A protein surface that mixes small nonpolar side chains with acidic and basic ones poses an awkward chemical problem: a binder must displace water from it without stranding a charge or bringing like charges together. One such surface, formed by strands and their neighboring loops, belongs to a DUF4352 domain-containing protein from Pseudomonas, the target here. All structures and effects on binding below are computed predictions, plausible estimates rather than measurements.

The target sequence is: MNAVIKRTSFAAGNYVSAEAFANAQLEVNPFNANARLIDKVKTGRNKLDAMCITAIQRSDKNTRVSNTTTRELTFVLPADLAVGKYEVKSRDDVAFSFKNSDGKIYEGVSGEIEIEPASDENVKGRFNINIDMPDNEENIFILKGKFQVLKAG

The starting binder, a 68-residue helical miniprotein, is: QDFLDFDNFTQADVESFVFFYRRRLRREDLEEAREILEDAVRDPERRRRQSSLIAVMVRRIVRESRAQ

Predicted structure:
């Protein structure tokens, strides 16, 4: 008997989801997190306080050789976060990255994370990010999505 | 370019990074990157949790230093 694991947000009302838009030579499946980590970090030369949200999509497969694959989205945002738009690469405390199942880490090179109004306990927003593909400049790779996560901590 | 492999990251990897970049980065930027990488060596759990952040921070230092 095989159980179908429904891809959902981590807790009621929490989610991180993204769709990939790529050219025909690059296939990237939609992203739906099933776990997240939030850390306080310092970024850049001036050691700016920032919030690092890591959304994790873990896939478990029940096979003769068990393997688990993970993909990650990482959002870096100012610790003193306000509603508004944050452009990737405009500030040391704003960043976006994608870690694929093979462990390779791709950076957002342009686009924005928009923070929306939410309760004090949540960070909610949307994003539209162009991802750097340095080994294959013909590839187009865009991640667009939305999120709402508890700040926990 | 990314040659950091945080799954098997040791002090030897830090020294290789520092040696490679010793004449390609500004001194203060190289020292900042070394500190970040050595902290990652000393804390395997944090390295595992924050590998993407660590990679991004080091890559930004390298890019900004070389754009001078």
């Amino acid at each position: 008997m095989n159980a179908v694991i429904k891809r959902t947000s981590f807790a009621a009302g929490n989610y991180v989801s993204a769709e990939a838009f790529a050219n025909a030579q690059l296939e990237v499946n939609p992203f739906n997190a099933n776990a997240r980590l939030i850390d306080k970090v310092k970024t850049g030369r001036n050691k700016l306080d920032a919030m690092c949200i890591t959304a994790i999509q873990r896939s478990d497969k029940n096979t003769r050789v068990s393997n688990t694959t993970t993909r990650e989205l990482t959002f870096v945002l100012p610790a003193d976060l306000a509603v508004g738009k944050y452009e990737v690469k405009s500030r040391d405390d704003v960043a976006f990255s994608f870690k694929n199942s093979d462990g390779k880490i791709y950076e957002g090179v342009s686009g924005e994370i928009e923070i929306e109004p939410a309760s004090d306990e949540n960070v909610k927003g949307r994003f539209n990010i162009n991802i750097d593909m340095p080994d294959n400049e013909e590839n187009i790779f865009i991640l667009k999505g939305k999120f709402q996560v508890l700040k926990a901590g | 370019q990314d040659f950091l492999d945080f799954d098997n990251f040791t002090q030897a990897d830090v020294e290789s990074f520092v040696f490679f970049y010793r004449r390609r980065l500004r001194r203060e930027d190289l020292e900042e990157a070394r500190e970040i990488l050595e902290d990652a060596v000393r804390d395997p759990e944090r390295r595992r949790r924050q590998s993407s952040l660590i990679a991004v921070m080091v890559r930004r230092i390298v890019r900004e230093s070389r754009a001078q």

At the outset, the binder has no reliably predicted position on the target. Each candidate is made by substituting residues in the best design so far, initially this starting binder.

The first candidate carries R49N, R60Y and R63K, and the takeaway is that predicted binding deteriorates. These substitutions remove arginines from the binder's third helix, and only the lysine preserves the charge. Neither version settles convincingly on the target, so contacts cannot explain the decline. The starting design is kept.

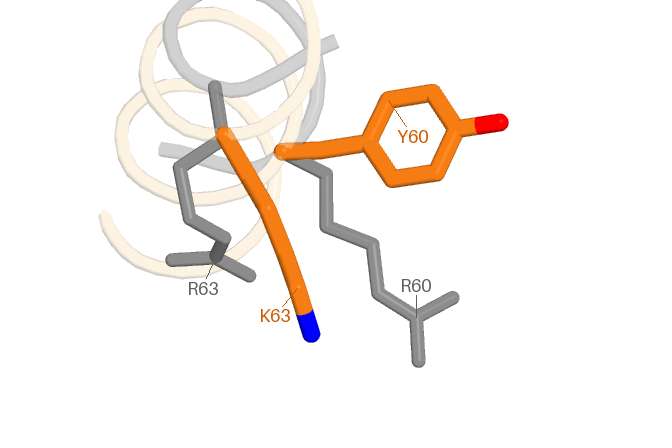
R60Y and R63K, with the old binder overlaid on the new pose and no target residue near enough to draw; close-ups show old side chains in gray, new ones in orange and target residues in blue. In every panel, a dashed line is a polar contact in that particular model; only those that persist from model to model count as bonds in the text.

What is modeled next is L53I, and it appears to leave binding unaffected. Isoleucine rearranges the atoms of leucine without adding size to this position in the third helix. The binder's placement stays uncertain, and leucine remains.

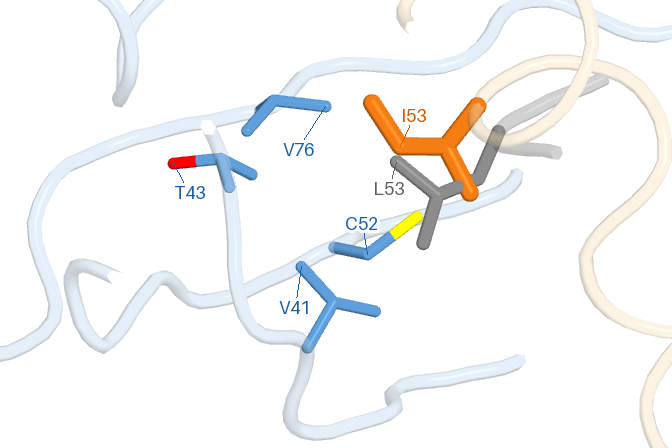
L53I with target residues V41, T43, C52 and V76.

The binder with L53F is predicted to outbind the best design so far. A well-defined complex now emerges, with the phenylalanine resting against the target's V41, T43, C52 and V76. These small strand residues form a largely nonpolar patch, which a broad aromatic ring probably covers better than leucine or isoleucine can. F53 is carried forward.

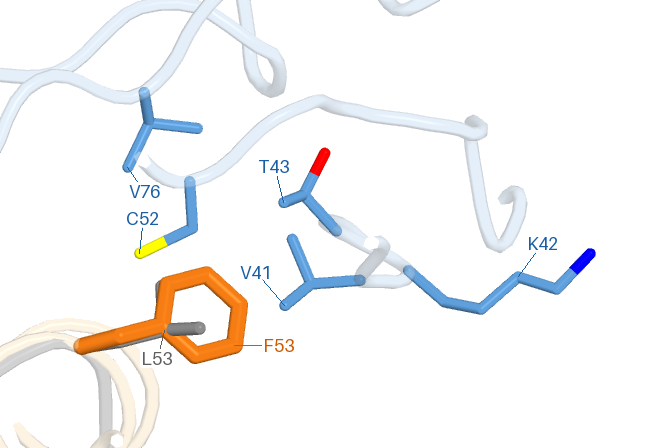
L53F with target residues V41, K42, T43, C52 and V76.

Together, L4F, Q50F and S51K produce far looser predicted binding than the best design so far. The binder's L4 lies in a loop with no lasting target contact, but in the third helix Q50 lies against the target's D39 and S51 hydrogen-bonds to the target's K99. After substitution, the complex is no longer well defined. A nonpolar ring beside an aspartate and a lysine beside another lysine are both plausible causes, though their effects cannot be separated. None is kept.

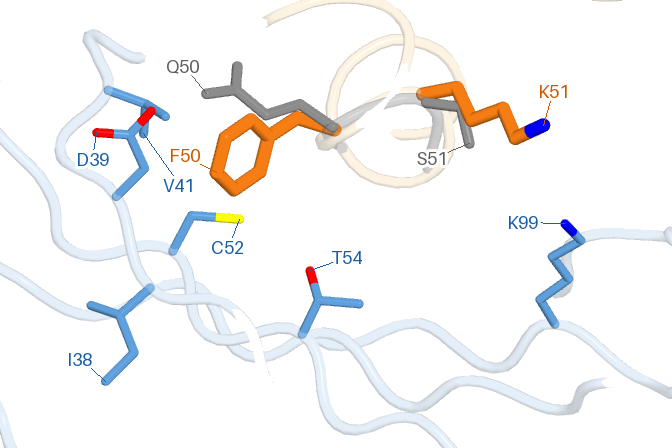
Q50F and S51K amid target residues including D39, V41 and K99.

Taken alone, the E64R variant is predicted to bind more tightly than the best design so far. Late in the third helix, the binder's E64 sits near the target's D92, an acid beside an acid. Arginine removes that pairing but approaches the target's R45, another like charge. Meanwhile, the binder's R60 gains a hydrogen bond to the backbone of target V88, and its R63 is no longer close to target K89. The benefit may come from these adjustments as much as from position 64 itself. R64 is retained.

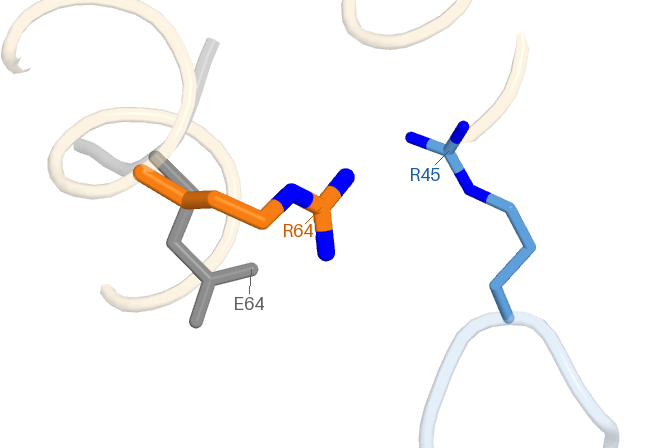
E64R with target residue R45.

For E35L, F53Y and A55P, the takeaway is weaker predicted binding. Leucine in the second helix forfeits the salt bridge from the binder's E35 to the target's K47. Tyrosine still meets the target's V41, C52 and V76 but loses T43. Proline sits more firmly against target I105 than alanine does, although it tends to distort a helix. The binder's S52 gains a hydrogen bond to target E72, apparently too little to compensate. Any of the substitutions could be responsible, and all are dropped.

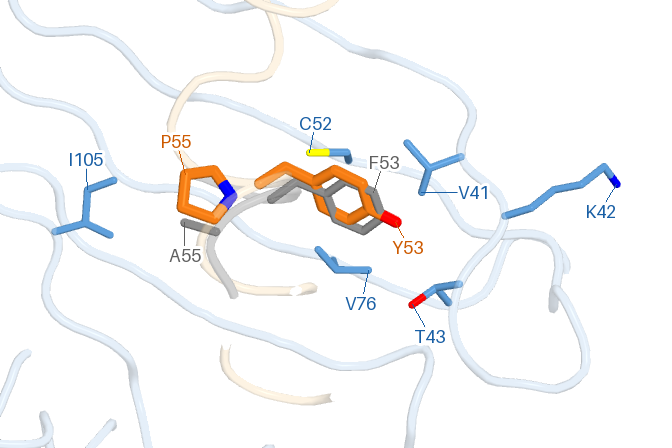
F53Y and A55P amid target residues including V41, T43, C52, V76 and I105.

The next model combines F6Y, S16N and M57E, and it appears to enhance predicted binding. Binder positions 6 and 16 make no persistent target contact before or after. In the third helix, M57 simply leans on the target's T43, whereas glutamate keeps that contact and hydrogen-bonds to both T43 and the backbone of target G44. An acceptor seems well suited to this polar edge of the patch.

The wider interface also shifts. The binder's D7 forms a salt bridge with target K99, and its R59 lies against target I105 and pairs with target E107. The binder's E28 loses its salt bridge to target R45, and its R60 releases the target backbone at V88 and R91. M57E offers the most direct explanation, but it is not tested alone. All three substitutions go forward.

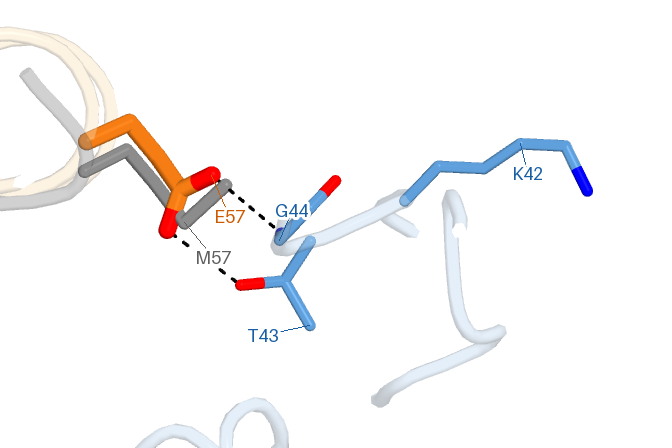
M57E with target residues K42, T43 and G44.

The binder with F9L is expected to match the best design so far. Neither side chain at this loop position engages the target consistently, which probably explains why the ring is dispensable. F9 stays.

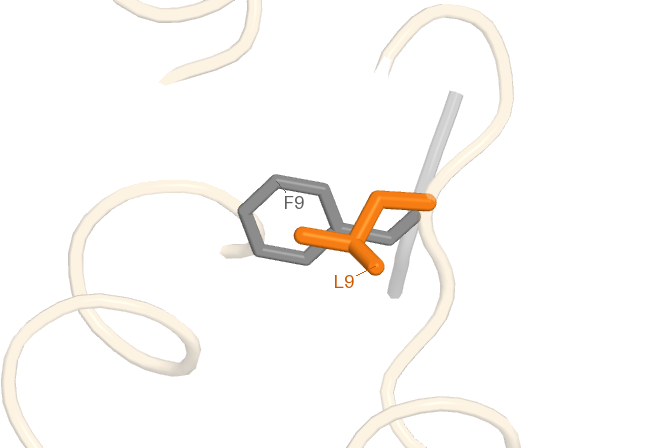
F9L, with no target residue near enough to draw.

Compared with the best design so far, E32D gives roughly equivalent predicted binding. From the second helix, glutamate only grazes the target's G44 and R45, and the shorter aspartate loses even that. The binder's E35 picks up a salt bridge to target K47, with no evident net benefit. The substitution is not adopted.

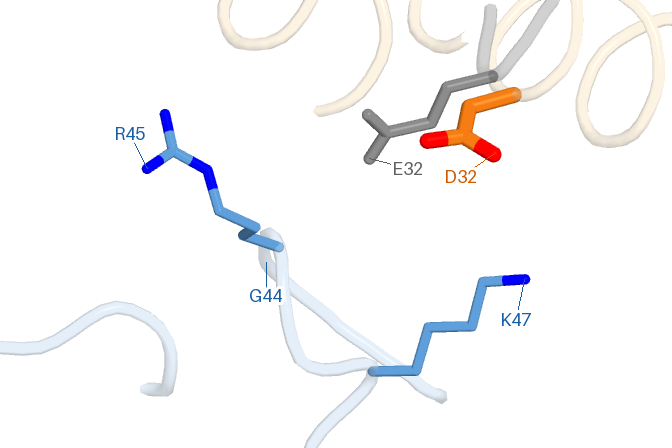
E32D with target residues G44, R45 and K47.

On its own, the S51A variant is expected to bind about as tightly as the best design so far. Alanine gives up the serine's hydrogen bond to target K99 and just brushes K99 and target I105. That bond seems to be worth little, perhaps because water can serve the lysine equally well. Serine remains for now.

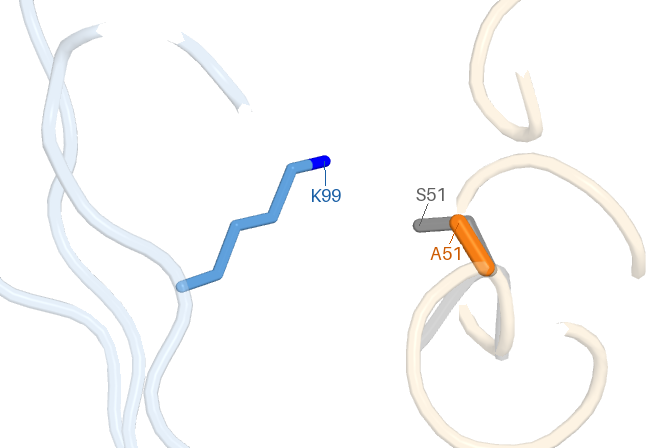
S51A with target residue K99.

With I61T, the takeaway is that predicted binding holds steady. Although this position belongs to the third helix, neither isoleucine nor the more polar threonine maintains contact with the target. The best design so far is unchanged.

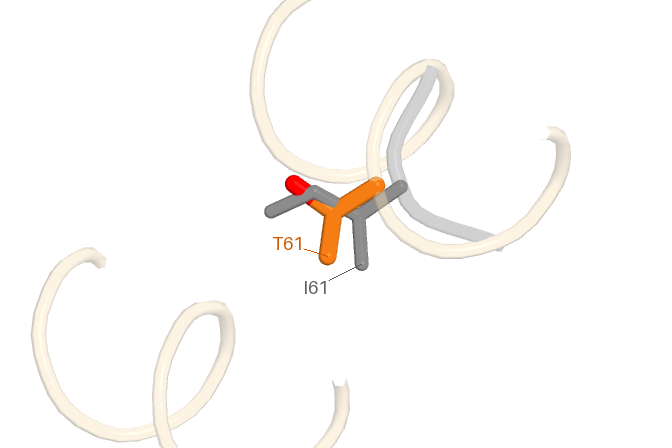
I61T, with no target residue near enough to draw.

Modeled together, F9L, S51A and I61T appear to leave binding much as it is. Binder positions 9 and 61 stay off the interface, and alanine again trades the hydrogen bond to target K99 for a glancing contact. These individually neutral changes show no hidden cooperation, and the combination is set aside.

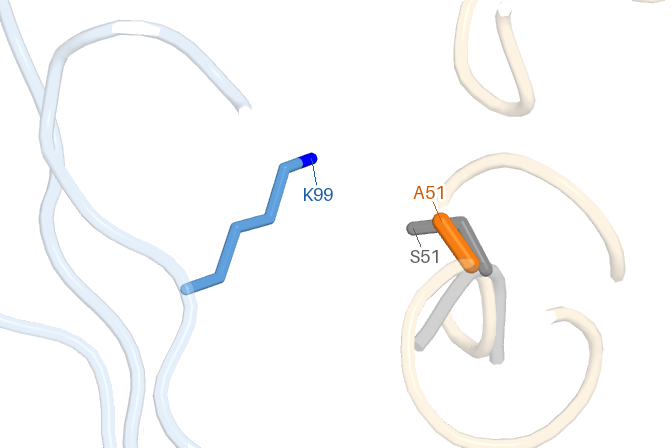
S51A, from the combined candidate, with target residue K99.

The binder with R49Q is predicted to underperform the best design so far. From the third helix, arginine lays its long side chain against the target's L37 and forms a salt bridge with the target's D39. Glutamine preserves the contact with L37 but has no charge to offer D39. Because this is the only substitution, it is good evidence that the salt bridge matters. R49 stays.

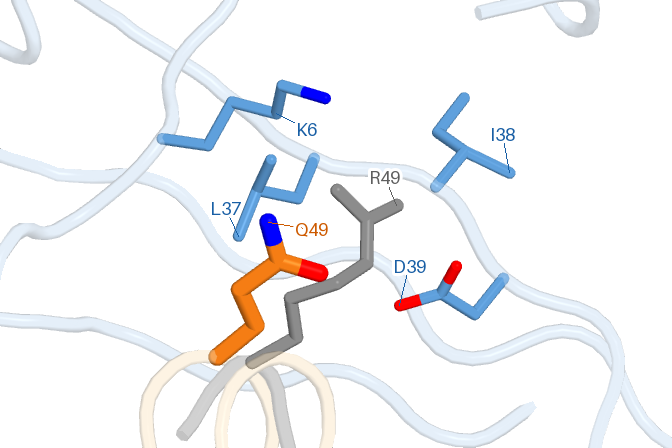
R49Q with target residues K6, L37, I38 and D39.

Set against the best design so far, F20Y produces about the same predicted binding. This residue in the first helix has no stable contact with the target, and the added hydroxyl finds no partner there. Phenylalanine is kept.

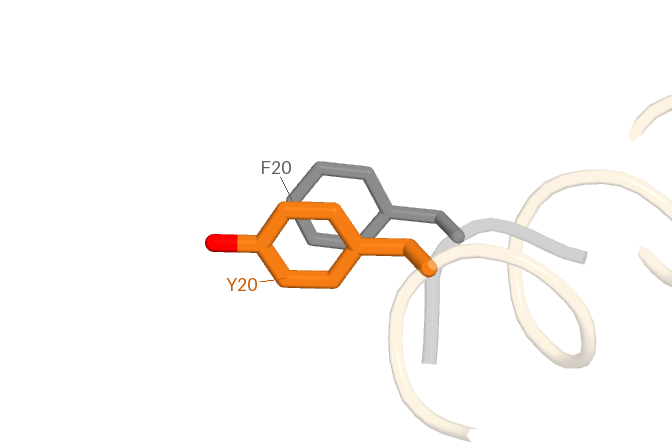
F20Y, with no target residue near enough to draw.

The variant with R22E, S51A and I61T is predicted to bind more tightly than the best design so far. Alanine once more loses the hydrogen bond to target K99, while binder positions 22 and 61 remain out of steady contact, so the interface does not explain the gain. The earlier neutrality of S51A and I61T points toward R22E, which might improve the charge balance around the binder's first helix, but it is never tested alone. All three are carried forward.

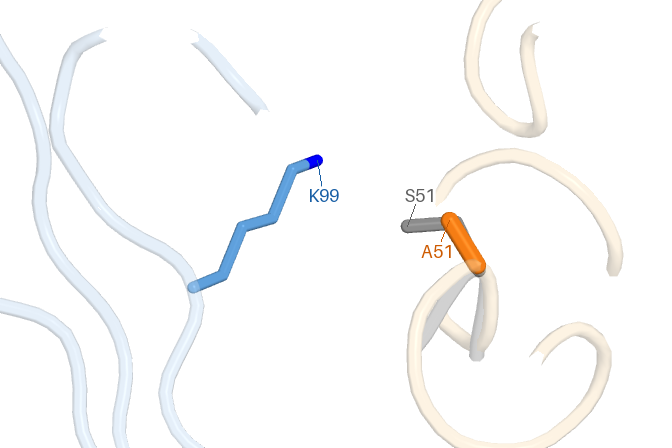
S51A, from the candidate that also carries R22E and I61T, with target residue K99.

For R49F, R60N and R64E, the takeaway is that predicted binding deteriorates sharply. Beforehand, the binder's R49 pairs with target D39, and its R64 lies against target R45. Its R60 hydrogen-bonds to target T43 and holds target D92 through both the backbone and a salt bridge. Without these arginines, the binder has no dependable placement. Stripping positive charge from beside the target's aspartates is a likely cause, though the blame cannot be apportioned. The candidate is discarded.

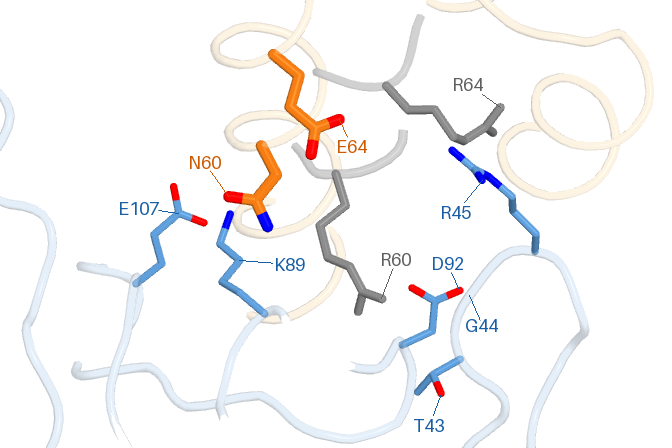
R60N and R64E amid target residues including T43, R45 and D92.

What is modeled now is D29E with R49H and R60H, and the set appears to impair binding severely. The complex again becomes uncertain. Histidine is shorter than arginine and mostly neutral, so it is probably a poor partner for the target's D39 and D92. Lengthening the binder's D29, in the second helix, could also disturb its salt bridge with target R45. None of these substitutions is kept.

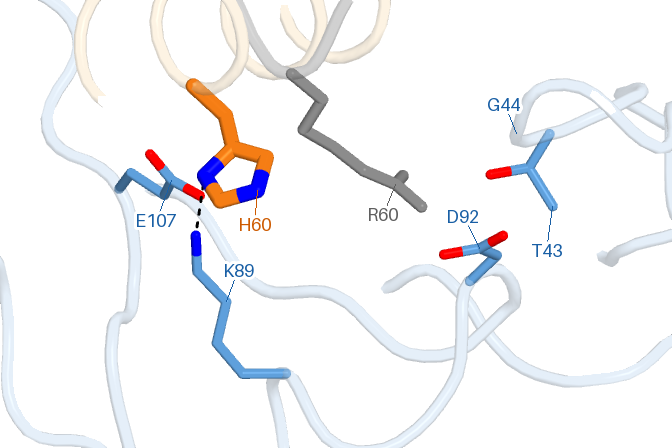
R60H amid target residues including T43, G44 and D92.

The binder with Q1W, R49L and F53R is predicted to fall far short of the best design so far. Tryptophan loses the contact between the binder's N-terminal glutamine and target P134. Leucine still meets target L37 but cannot pair with target D39. Arginine at 53 reaches the target's V41, C52 and V76 but loses T43, and it brings a charge onto a nonpolar patch, presumably at a cost in desolvation. The binder's E32 gains a hydrogen bond to the backbone of target R45, while its Q50 leaves target D39 and its R60 releases the backbone of target D92. With several plausible causes for the decline, the whole set is dropped.

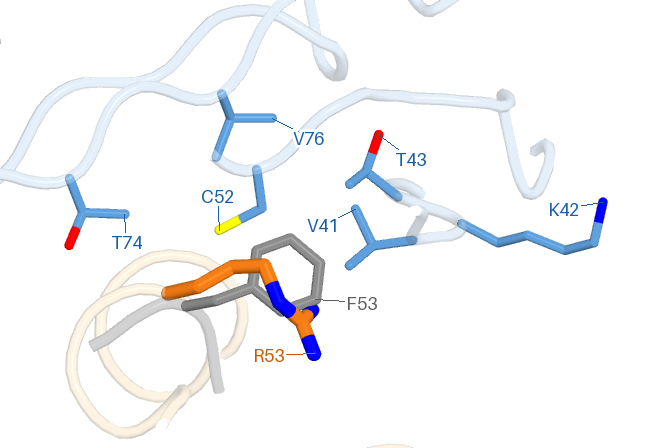
F53R amid target residues including V41, T43, C52 and V76.

The best design overall therefore carries F6Y, S16N, R22E, S51A, L53F, M57E, I61T and E64R. It is predicted to bind far better than the starting design, through a well-defined interface.

Its sequence is: QDFLDYDNFTQADVENFVFFYERRLRREDLEEAREILEDAVRDPERRRRQASFIAVEVRRTVRRSRAQ

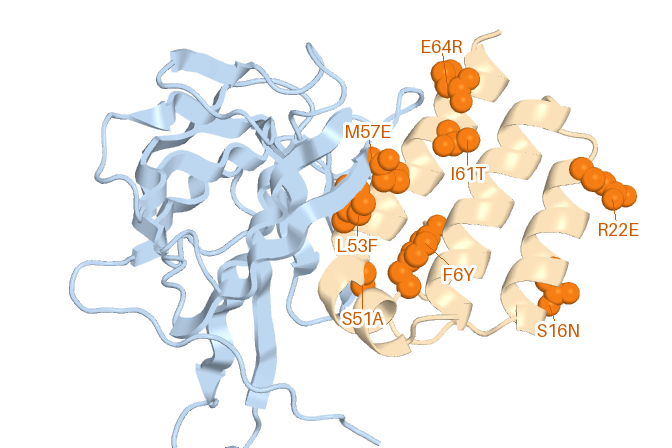
The final complex, with the target in pale blue, the binder in pale orange and side chains that differ from the start as orange spheres.

For this target, the predictions favor a helix with a nonpolar center and carefully placed charges around it. The clearest preferences are phenylalanine at binder position 53, covering the target's V41, T43, C52 and V76, and arginine at 49, lying along target L37 and pairing with target D39. Arginine is also predicted to do better than glutamate at 64, despite the nearby target R45.

With less direct support, the predictions favor glutamate at 57 to hydrogen-bond to target T43 and G44, arginine at 60 for target D92, and arginines at 59 and 63 for target E107. The binder's acidic D7 and D29 complement the target's K99 and R45. Binder positions 9, 20, 32, 51 and 61 tolerate the modest single substitutions tried. The changes to avoid are loss of the charge at 49, an aliphatic residue at 53 and, judging only from combined substitutions, a polar or charged group at 53, replacement of R60, or bulky residues at 50 and 51.